A nanobody against a ribbon-helix-helix protein

The surface covered by the binder is mostly helical, with short stretches of loop alongside, and it mixes charged, polar and hydrophobic side chains. It belongs to a ribbon-helix-helix domain-containing protein from Alphaproteobacteria. The binder is a nanobody of 120 residues, a single antibody domain whose framework carries three variable loops, CDR1, CDR2 and CDR3.

Target sequence: MSQTESSTGTSANPKARATMIKGALQKRSMRIAGHRTSLALEIEFWEALEKVARARGLSLPQMIASIDEGRAKDGPDASLASAVRVYVLKHRQ

Starting nanobody: QVQLQESGGGLVQAGGSLRLSCAASGSVSGILVMDWDRQAPGKQRELVATINSAGGTYYADSVKGRFTISRDNAKNTVYLQMNSLKPEDTAVYYCNAIRELSGGRVRRYWGQGTQVTVSS

Folding the sequences together gives this model.
């Protein structure tokens, strides 16, 4: 359990009590390549993506923009969320 | 536009060393990150090492302690010093850079690759 051994989720927060299912979706909105984008990923994927971005010295929006740019080359209809999950799976530490 | 040219690949015996170079030219202002990736036959491309504009570095676990990425800003060149090479390091090594564009956009640029072959 990443982060939970150190500090994450230690309080009796009602939100933590309401969902104890691993992989809970978290929606975030951010500006990607000049436009506002909403992206929902499982919390474990957000955490892994943040680690990858930090290791490469990119902000989270820059990391996602880089993934999105490569997705366009991989073909039409690929969702950004799917592309990000696949990226994380291939590049996580 | 950014052009990346790799050099320094070749054939080396296990335990040997090589130094790869990647010279960046063109619109090099705004480069945030330069990476070395590698791809062995039949395998997916993987990140090997990264260096950001502040000089921070990152290494894949498989190369930590053996490989060192560095940069010469005056020459717009990054290097990958590869020591204690193993047959498993055999791959085409690709330099790539992420450049910030206007409007918060980014673009990744790739070199053509340089072959590294480590014989047992």
């Amino acid at each position: 359990m990443s982060q939970t051994e150190s500090s994450t989720g230690t309080s009796a927060n009602p939100k933590a009590r309401a969902t104890m299912i691993k992989g809970a979706l978290q929606k975030r909105s951010m500006r990607i390549a000049g436009h506002r984008t909403s992206l929902a990923l499982e919390i474990e994927f957000w955490e892994a993506l943040e680690k990858v971005a930090r290791a490469r010295g990119l902000s989270l929006p820059q990391m996602i923009a880089s993934i999105d740019e490569g997705r366009a080359k991989d073909g039409p209809d690929a969702s950004l969320a799917s592309a990000v999950r696949v990226y994380v799976l291939k590049h996580r530490q | 536009q950014v052009q990346l040219q790799e050099s320094g690949g070749g054939l080396v015996q296990a335990g040997g060393s090589l130094r790869l170079s990647c010279a960046a030219s063109g619109s090099v202002s705004g480069i945030l990150v330069m990476d070395w990736d590698r791809q062995a036959p039949g395998k997916q491309r993987e990140l090997v090492a990264t260096i950001n504009s502040a000089g921070g570095t990152y290494y894949a676990d498989s190369v930590k302690g053996r490989f060192t990425i560095s940069r010469d800003n005056a020459k717009n060149t990054v290097y990958l010093q590869m020591n204690s090479l193993k047959p498993e390091d055999t791959a085409v090594y690709y330099c790539n850079a992420i450049r910030e564009l206007s409007g918060g956009r980014v673009r990744r640029y790739w070199g053509q690759g340089t072959q590294v072959t480590v014989s047992s």

Residues are numbered sequentially along each chain, not by an antibody scheme. All structures and outcomes here come from computation, and none has been measured by experiment. Each trial makes a pair of mutations in the template, meaning the best design so far, and is compared with it. The first template is the starting nanobody, which the model cannot place on the target with confidence.

Trial 1 makes V33Y/E100N and ranks worse than the template. A small branched side chain in CDR1 becomes a large aromatic one, and CDR3 loses a negative charge. Neither design has a reliable pose, so there are no contacts to explain the difference.

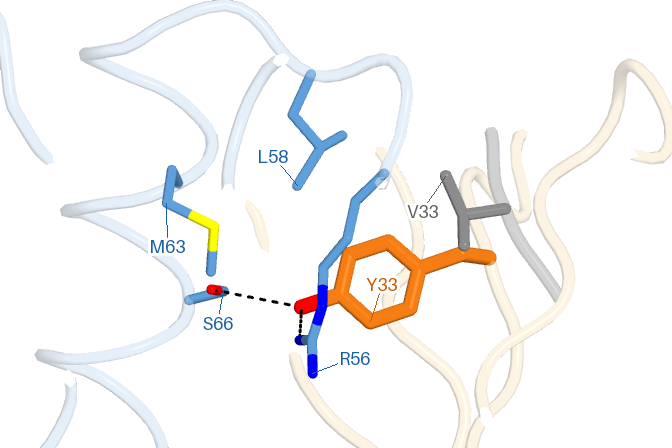
V33Y near target R56, L58, M63 and S66, with the old side chain in gray, the new one in orange and the target's residues in blue. These views use one predicted model apiece and draw its polar contacts as dashes; the discussion ignores those that don't recur across predictions.

In trial 2, G103W/R105P is disfavored by the calculation. Both mutations lie in CDR3, where tryptophan adds bulk in place of a flexible glycine, and proline removes a positive charge while restricting the backbone. The binder's position remains uncertain.

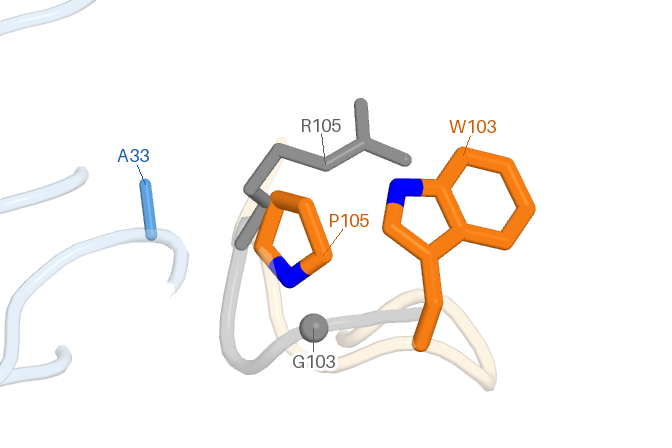
G103W and R105P, shown with target A33.

Trial 3, L32Y/G103H, is less likely to bind, by the model. It puts polar rings into both CDR1 and CDR3, but no dependable binding mode emerges in which to judge their fit.

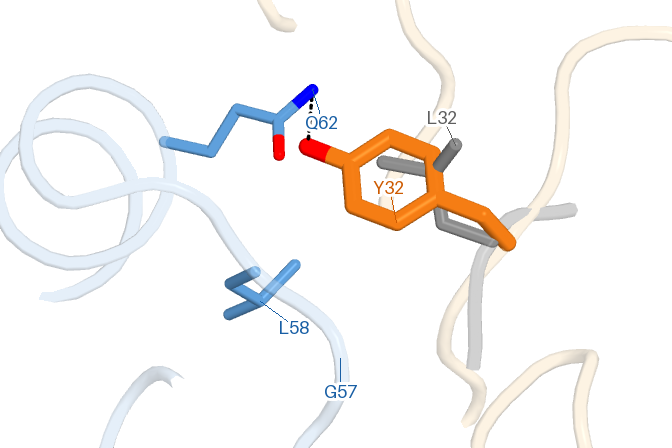
L32Y beside target G57, L58 and Q62.

With V106A/R108I in trial 4, predicted affinity falls. CDR3 gives up some hydrophobic surface at one position and trades a charge for a branched hydrocarbon at the other. The pose is still unresolved, and so is the cause.

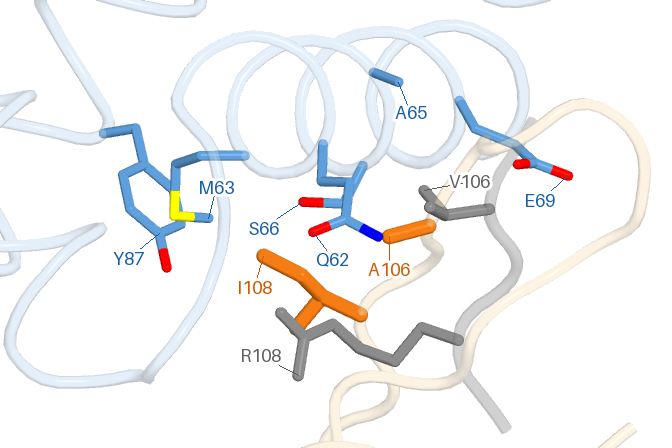
V106A and R108I among target Q62, M63, A65, S66, E69 and Y87.

Trial 5 introduces L32F/G104T, which ranks worse. Phenylalanine keeps CDR1 position 32 hydrophobic but changes its shape, while threonine narrows the backbone angles open to CDR3. Again the model finds no convincing placement.

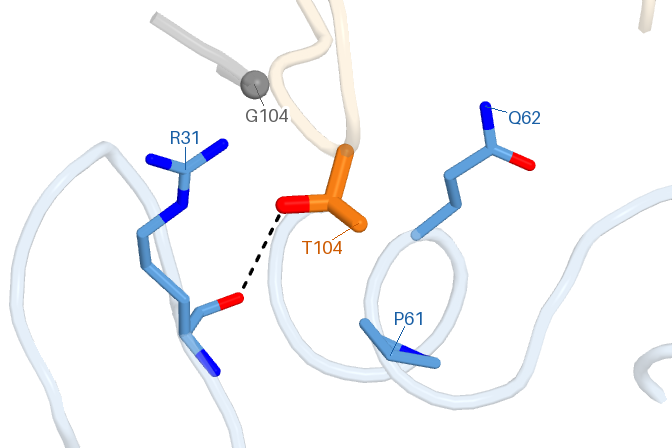
G104T with target R31, P61 and Q62.

The pair N52L/R108T, in trial 6, is predicted to destabilize the complex. A polar residue in CDR2 becomes hydrophobic, and a long charged one in CDR3 becomes short and neutral. No trustworthy contacts account for the result, and the starting nanobody remains the template.

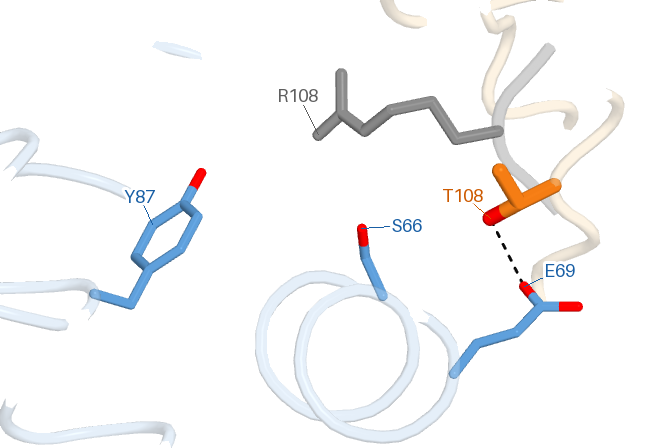
R108T near target S66, E69 and Y87.

Trial 7 makes I98W/G103A, and the calculation favors it. The binder now takes up a defined pose. In CDR3, W98 lies against target R56, L58, M63 and S66, while A103 just grazes the loop at target A33 and G34. The broad indole ring of tryptophan suits such a patch, since it can cover leucine and methionine as well as the hydrocarbon stem of an arginine. W98 is therefore the likelier source of the gain, although alanine may help by making the loop less floppy, and the trial does not separate the two. Both mutations enter the template.

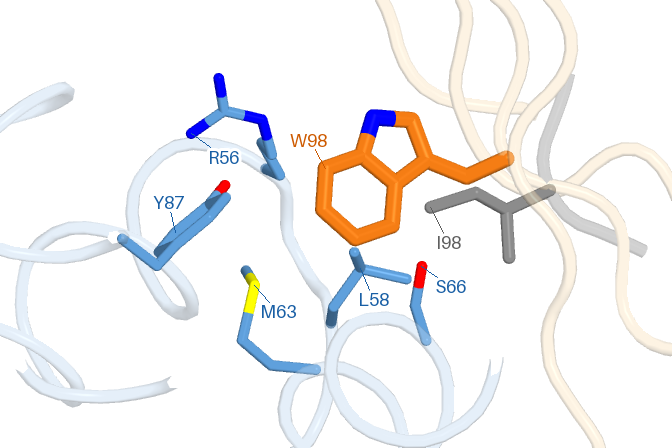
I98W among target R56, L58, M63, S66 and Y87.

In trial 8, A103P/G104S ranks far worse. In the template, binder A103 lightly touches target A33 and G34, and binder G104 does the same with target A33 and A65. After the mutations, the pose is no longer dependable. Such slight contacts are unlikely to be worth much themselves, so the loss may come from loop shape: proline and serine both allow fewer backbone conformations than the residues they replace.

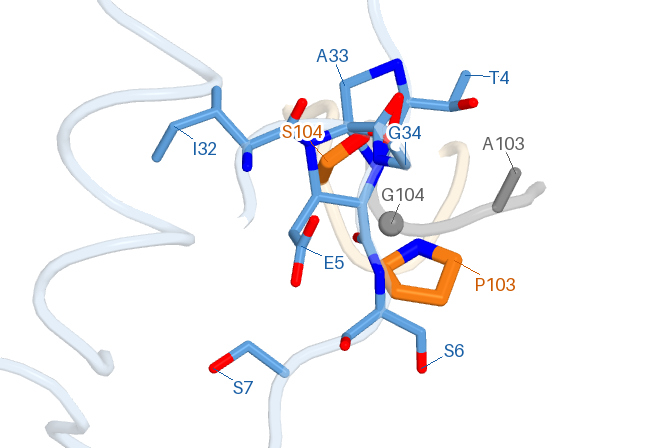
A103P and G104S laid onto the earlier design's pose, with target T4, E5, S6, S7, I32, A33 and G34.

Trial 9, D35S/Y58P, is predicted to stabilize the complex. In CDR1, D35 forms a salt bridge with target R56, whereas S35 hardly reaches it. In CDR2, Y58 rests on target A55, whereas P58 only brushes R54 and A55. Both mutated positions thus lose contact, but others gain it: binder L47 now packs against target A55, and binder T50 forms a hydrogen bond to its backbone. A plausible reading is that smaller side chains let this face of the nanobody settle onto the helix end, repaying the lost salt bridge. The pair is carried forward.

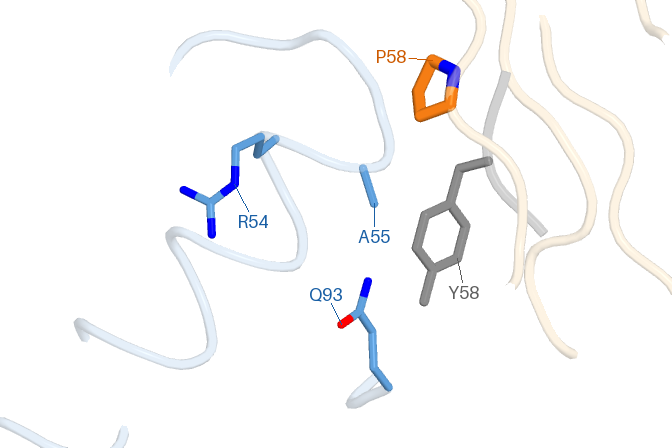
Y58P beside target R54, A55 and Q93.

Trial 10 brings R105Y/R108Y, and predicted affinity falls sharply. Binder R105 lies against target A33 and forms a salt bridge with E69. Binder R108 makes a hydrogen bond to target Y87, but also sits near the like charge of R56. With tyrosine at both CDR3 positions, the model cannot place the binder reliably. Any relief from repulsion seems to be outweighed by the lost salt bridge or by the bulk of the rings.

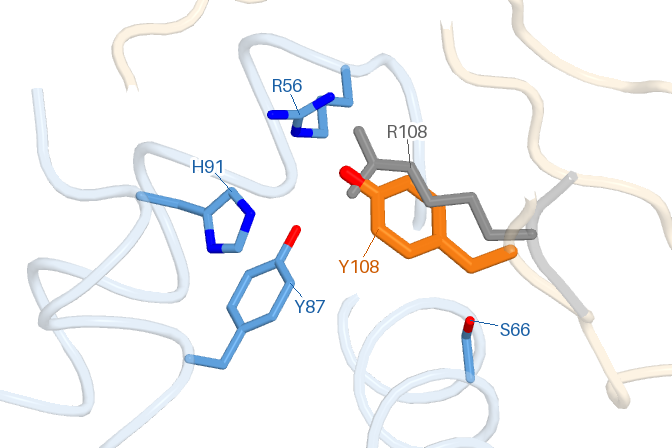
R108Y with target R56, S66, Y87 and H91.

G104Y/R105I, in trial 11, is much less likely to bind, by the model. A large ring replaces the glycine that skims target A33 and A65, and isoleucine cannot reproduce the charge pairing of R105 with target E69. The defined pose disappears, and either crowding or the missing charge could be responsible.

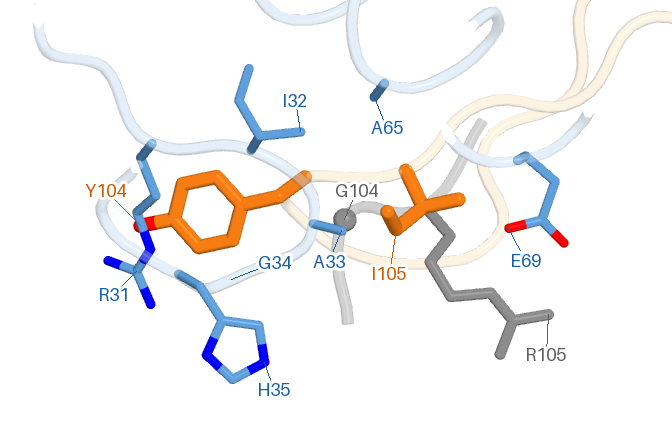
G104Y and R105I laid onto the earlier design's pose, with target R31, I32, A33, G34, H35, A65 and E69.

In trial 12, the calculation strongly disfavors P58E/R105Y. Glutamate replaces the proline at the edge of target R54 and A55, and tyrosine again removes the salt bridge to target E69. The new acid might in principle pair with R54, but no stable pose supports that idea. Replacement of R105 is the common thread in trials 10, 11 and 12, which suggests that this arginine matters, though it never changes alone.

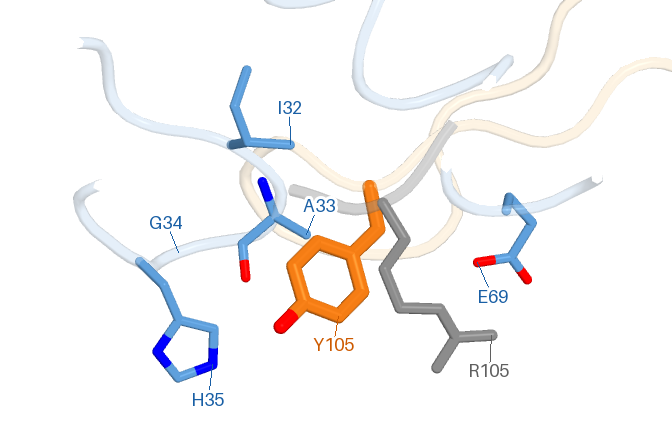
R105Y laid onto the earlier design's pose, with target I32, A33, G34, H35 and E69.

Trial 13 makes N52G/G104A and ranks far below the template. Binder N52 has only a glancing contact with target G57, as binder G104 has with target A33 and A65, yet the variant loses its pose. Those contacts do little to explain so large an effect. Position 104 may need a backbone conformation that only glycine adopts easily, or the new glycine may loosen CDR2.

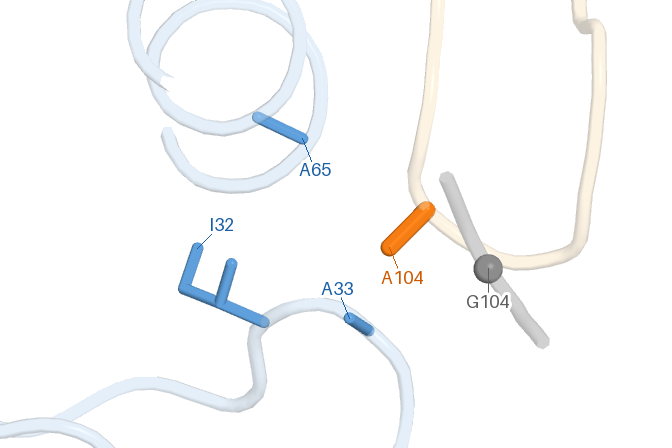
G104A near target I32, A33 and A65.

A103Y/V106H, in trial 14, is predicted to destabilize the complex greatly. In this template, binder A103 makes a backbone-to-backbone hydrogen bond with target G34, and V106 sits against target Q62, A65 and S66. The variant has no reliable placement. Tyrosine could in principle keep a backbone bond, but its bulk may push the loops apart, and histidine is larger and more polar than the valine that fits against the helix.

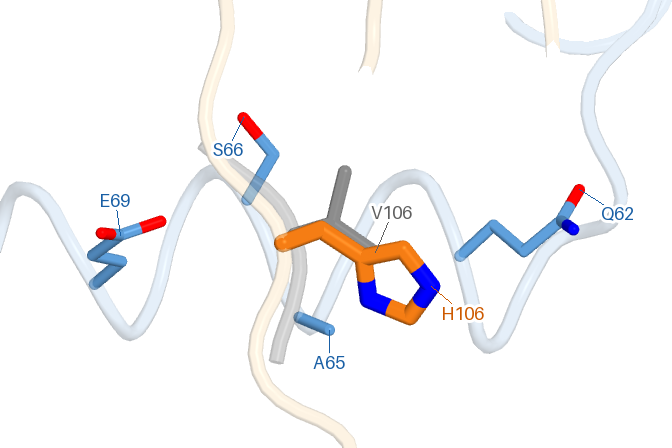
V106H against target Q62, A65, S66 and E69.

With V33Y/V106H in trial 15, predicted affinity drops steeply. Both valines pack against the target, V33 on G57 and L58, and V106 on Q62, A65 and S66. Replacing them with rings leaves the binder without a settled pose. Histidine at 106 is shared with the previous trial and is a reasonable suspect, but tyrosine at 33 may also be too large.

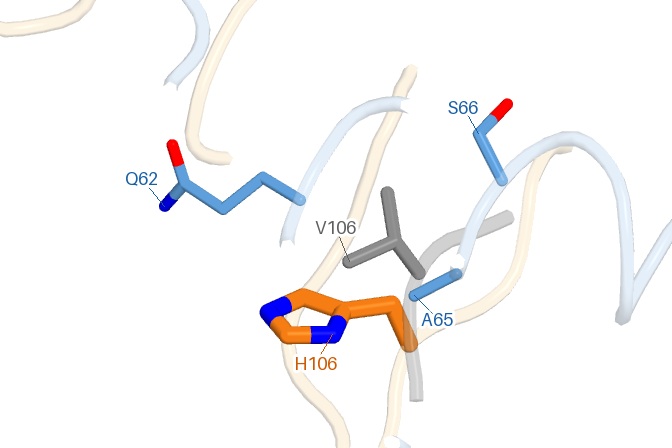
V106H beside target Q62, A65 and S66.

Trial 16, G104E/R108Y, is strongly disfavored by the calculation. It puts a charged side chain where glycine passes target A33 and A65, and replaces the arginine that lies near target R56 and bonds to Y87. The pose is lost. Threonine, serine, tyrosine, alanine and glutamate have now all appeared at 104 in losing pairs, which is consistent with a need for glycine there.

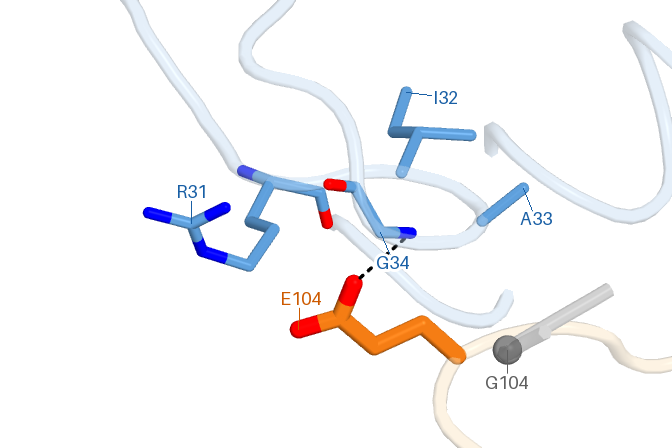
G104E with target R31, I32, A33 and G34.

In trial 17, V33I/N96H is far less likely to bind, by the model. Binder V33 lies on target G57 and L58, and N96, at the base of CDR3, forms a hydrogen bond with target R56. Neither contact can be followed in the variant, whose placement is uncertain. Isoleucine adds only one carbon, but that may matter in a tight space, and histidine may be unable to meet R56 as the smaller asparagine does.

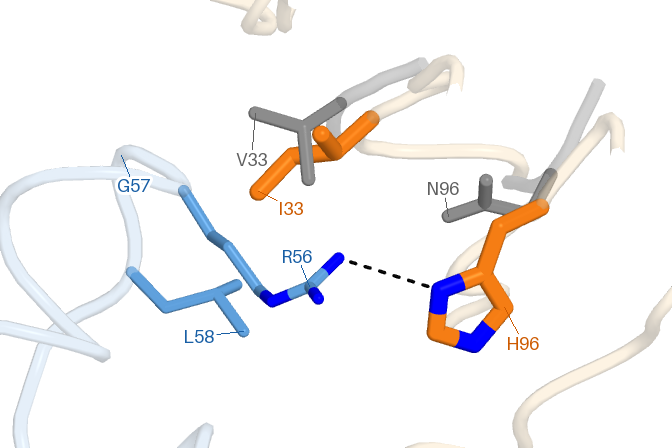
V33I and N96H near target R56, G57 and L58.

Trial 18 makes V28T/V33A, and predicted affinity rises. Both mutations are in CDR1, where position 28 has no lasting contact with the target before or after. V33 packs against target G57 and L58, while A33 touches R56, G57 and L58 only lightly. Meanwhile CDR2 gains packing, with binder N52 on target G57 and binder P58 on target A55. As in trial 9, a smaller side chain seems to let its neighbors come closer. This also fits the losses with tyrosine and isoleucine at 33, although an indirect effect of T28 cannot be excluded. Both mutations join the template.

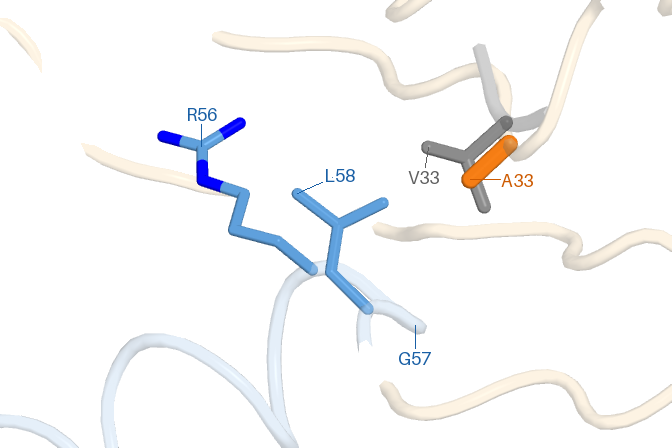
V33A beside target R56, G57 and L58.

In trial 19, G30N/R108H ranks better. Position 30, in CDR1, stays clear of steady contact in either form. Binder R108 sits close to the positive charge of target R56, whereas H108, which is shorter and mostly uncharged at neutral pH, merely brushes target S66. Relief of repulsion is a plausible reason for the gain, but it cannot be the whole account, since isoleucine, threonine and tyrosine also remove the charge and appear in losing pairs. Their shapes or their partner mutations may explain the difference, and N30 may contribute here. The pair is kept.

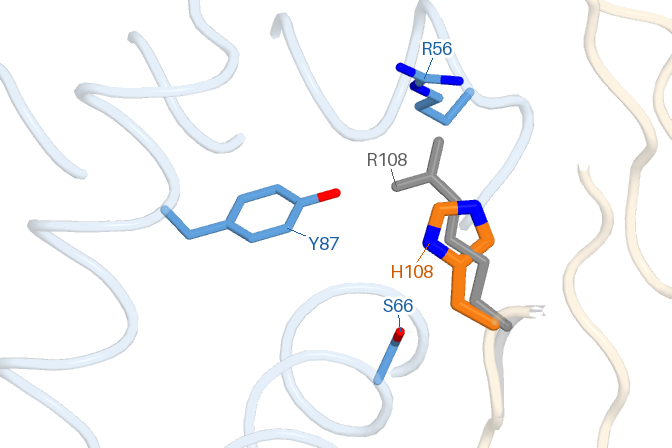
R108H with target R56, S66 and Y87.

The design from trial 19 is the best overall. It carries V28T/G30N/V33A/D35S/Y58P/I98W/G103A/R108H, ranks far better than the starting nanobody, and has a confidently predicted interface.

Final nanobody: QVQLQESGGGLVQAGGSLRLSCAASGSTSNILAMSWDRQAPGKQRELVATINSAGGTPYADSVKGRFTISRDNAKNTVYLQMNSLKPEDTAVYYCNAWRELSAGRVRHYWGQGTQVTVSS

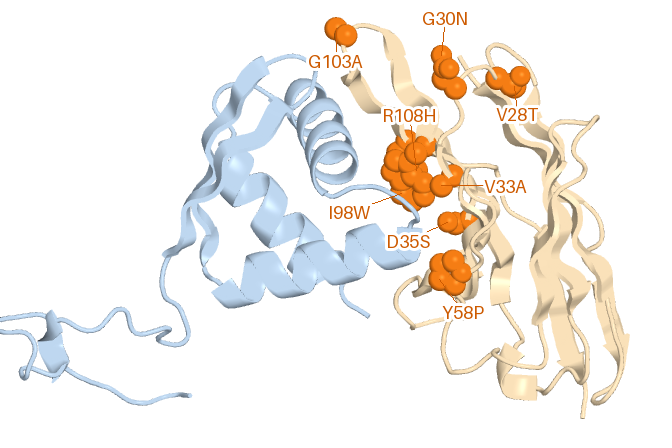
The whole final complex, with the target in pale blue, the binder in pale orange and the side chains that differ from the start as orange spheres.

What the predictions favor on this target is, first, a binder that surrounds target R56. An acid at framework position 37 forms a salt bridge with it, asparagine at 96 offers a hydrogen bond, and L47, T50 and W98 pack against it. Position 98 suits a large aromatic side chain, and tryptophan there also covers target L58 and bonds to S66. Nearby, binder L32 lies on target L58 and Q62. Small residues at binder 33, 35 and 58 are favored, apparently because they let L47, T50, N52 and P58 close in on the stretch from target A55 to G57.

Along the target helix from Q62 to E69, the predictions favor a compact hydrophobic valine at binder 106, flanked by arginines at 105 and 107 that both pair with target E69, although R107 also comes near the like charge of target K73. Just before them, alanine at 103 and glycine at 104 appear to let CDR3 make its backbone hydrogen bond with target G34.

The changes to avoid, by the model, are added bulk at 33, 103 or 106, any side chain at 104, and loss of the arginine at 105. At 108, near target R56, histidine appears preferable to a full positive charge. Because every mutation is tested with a partner, each of these preferences is an inference from paired results.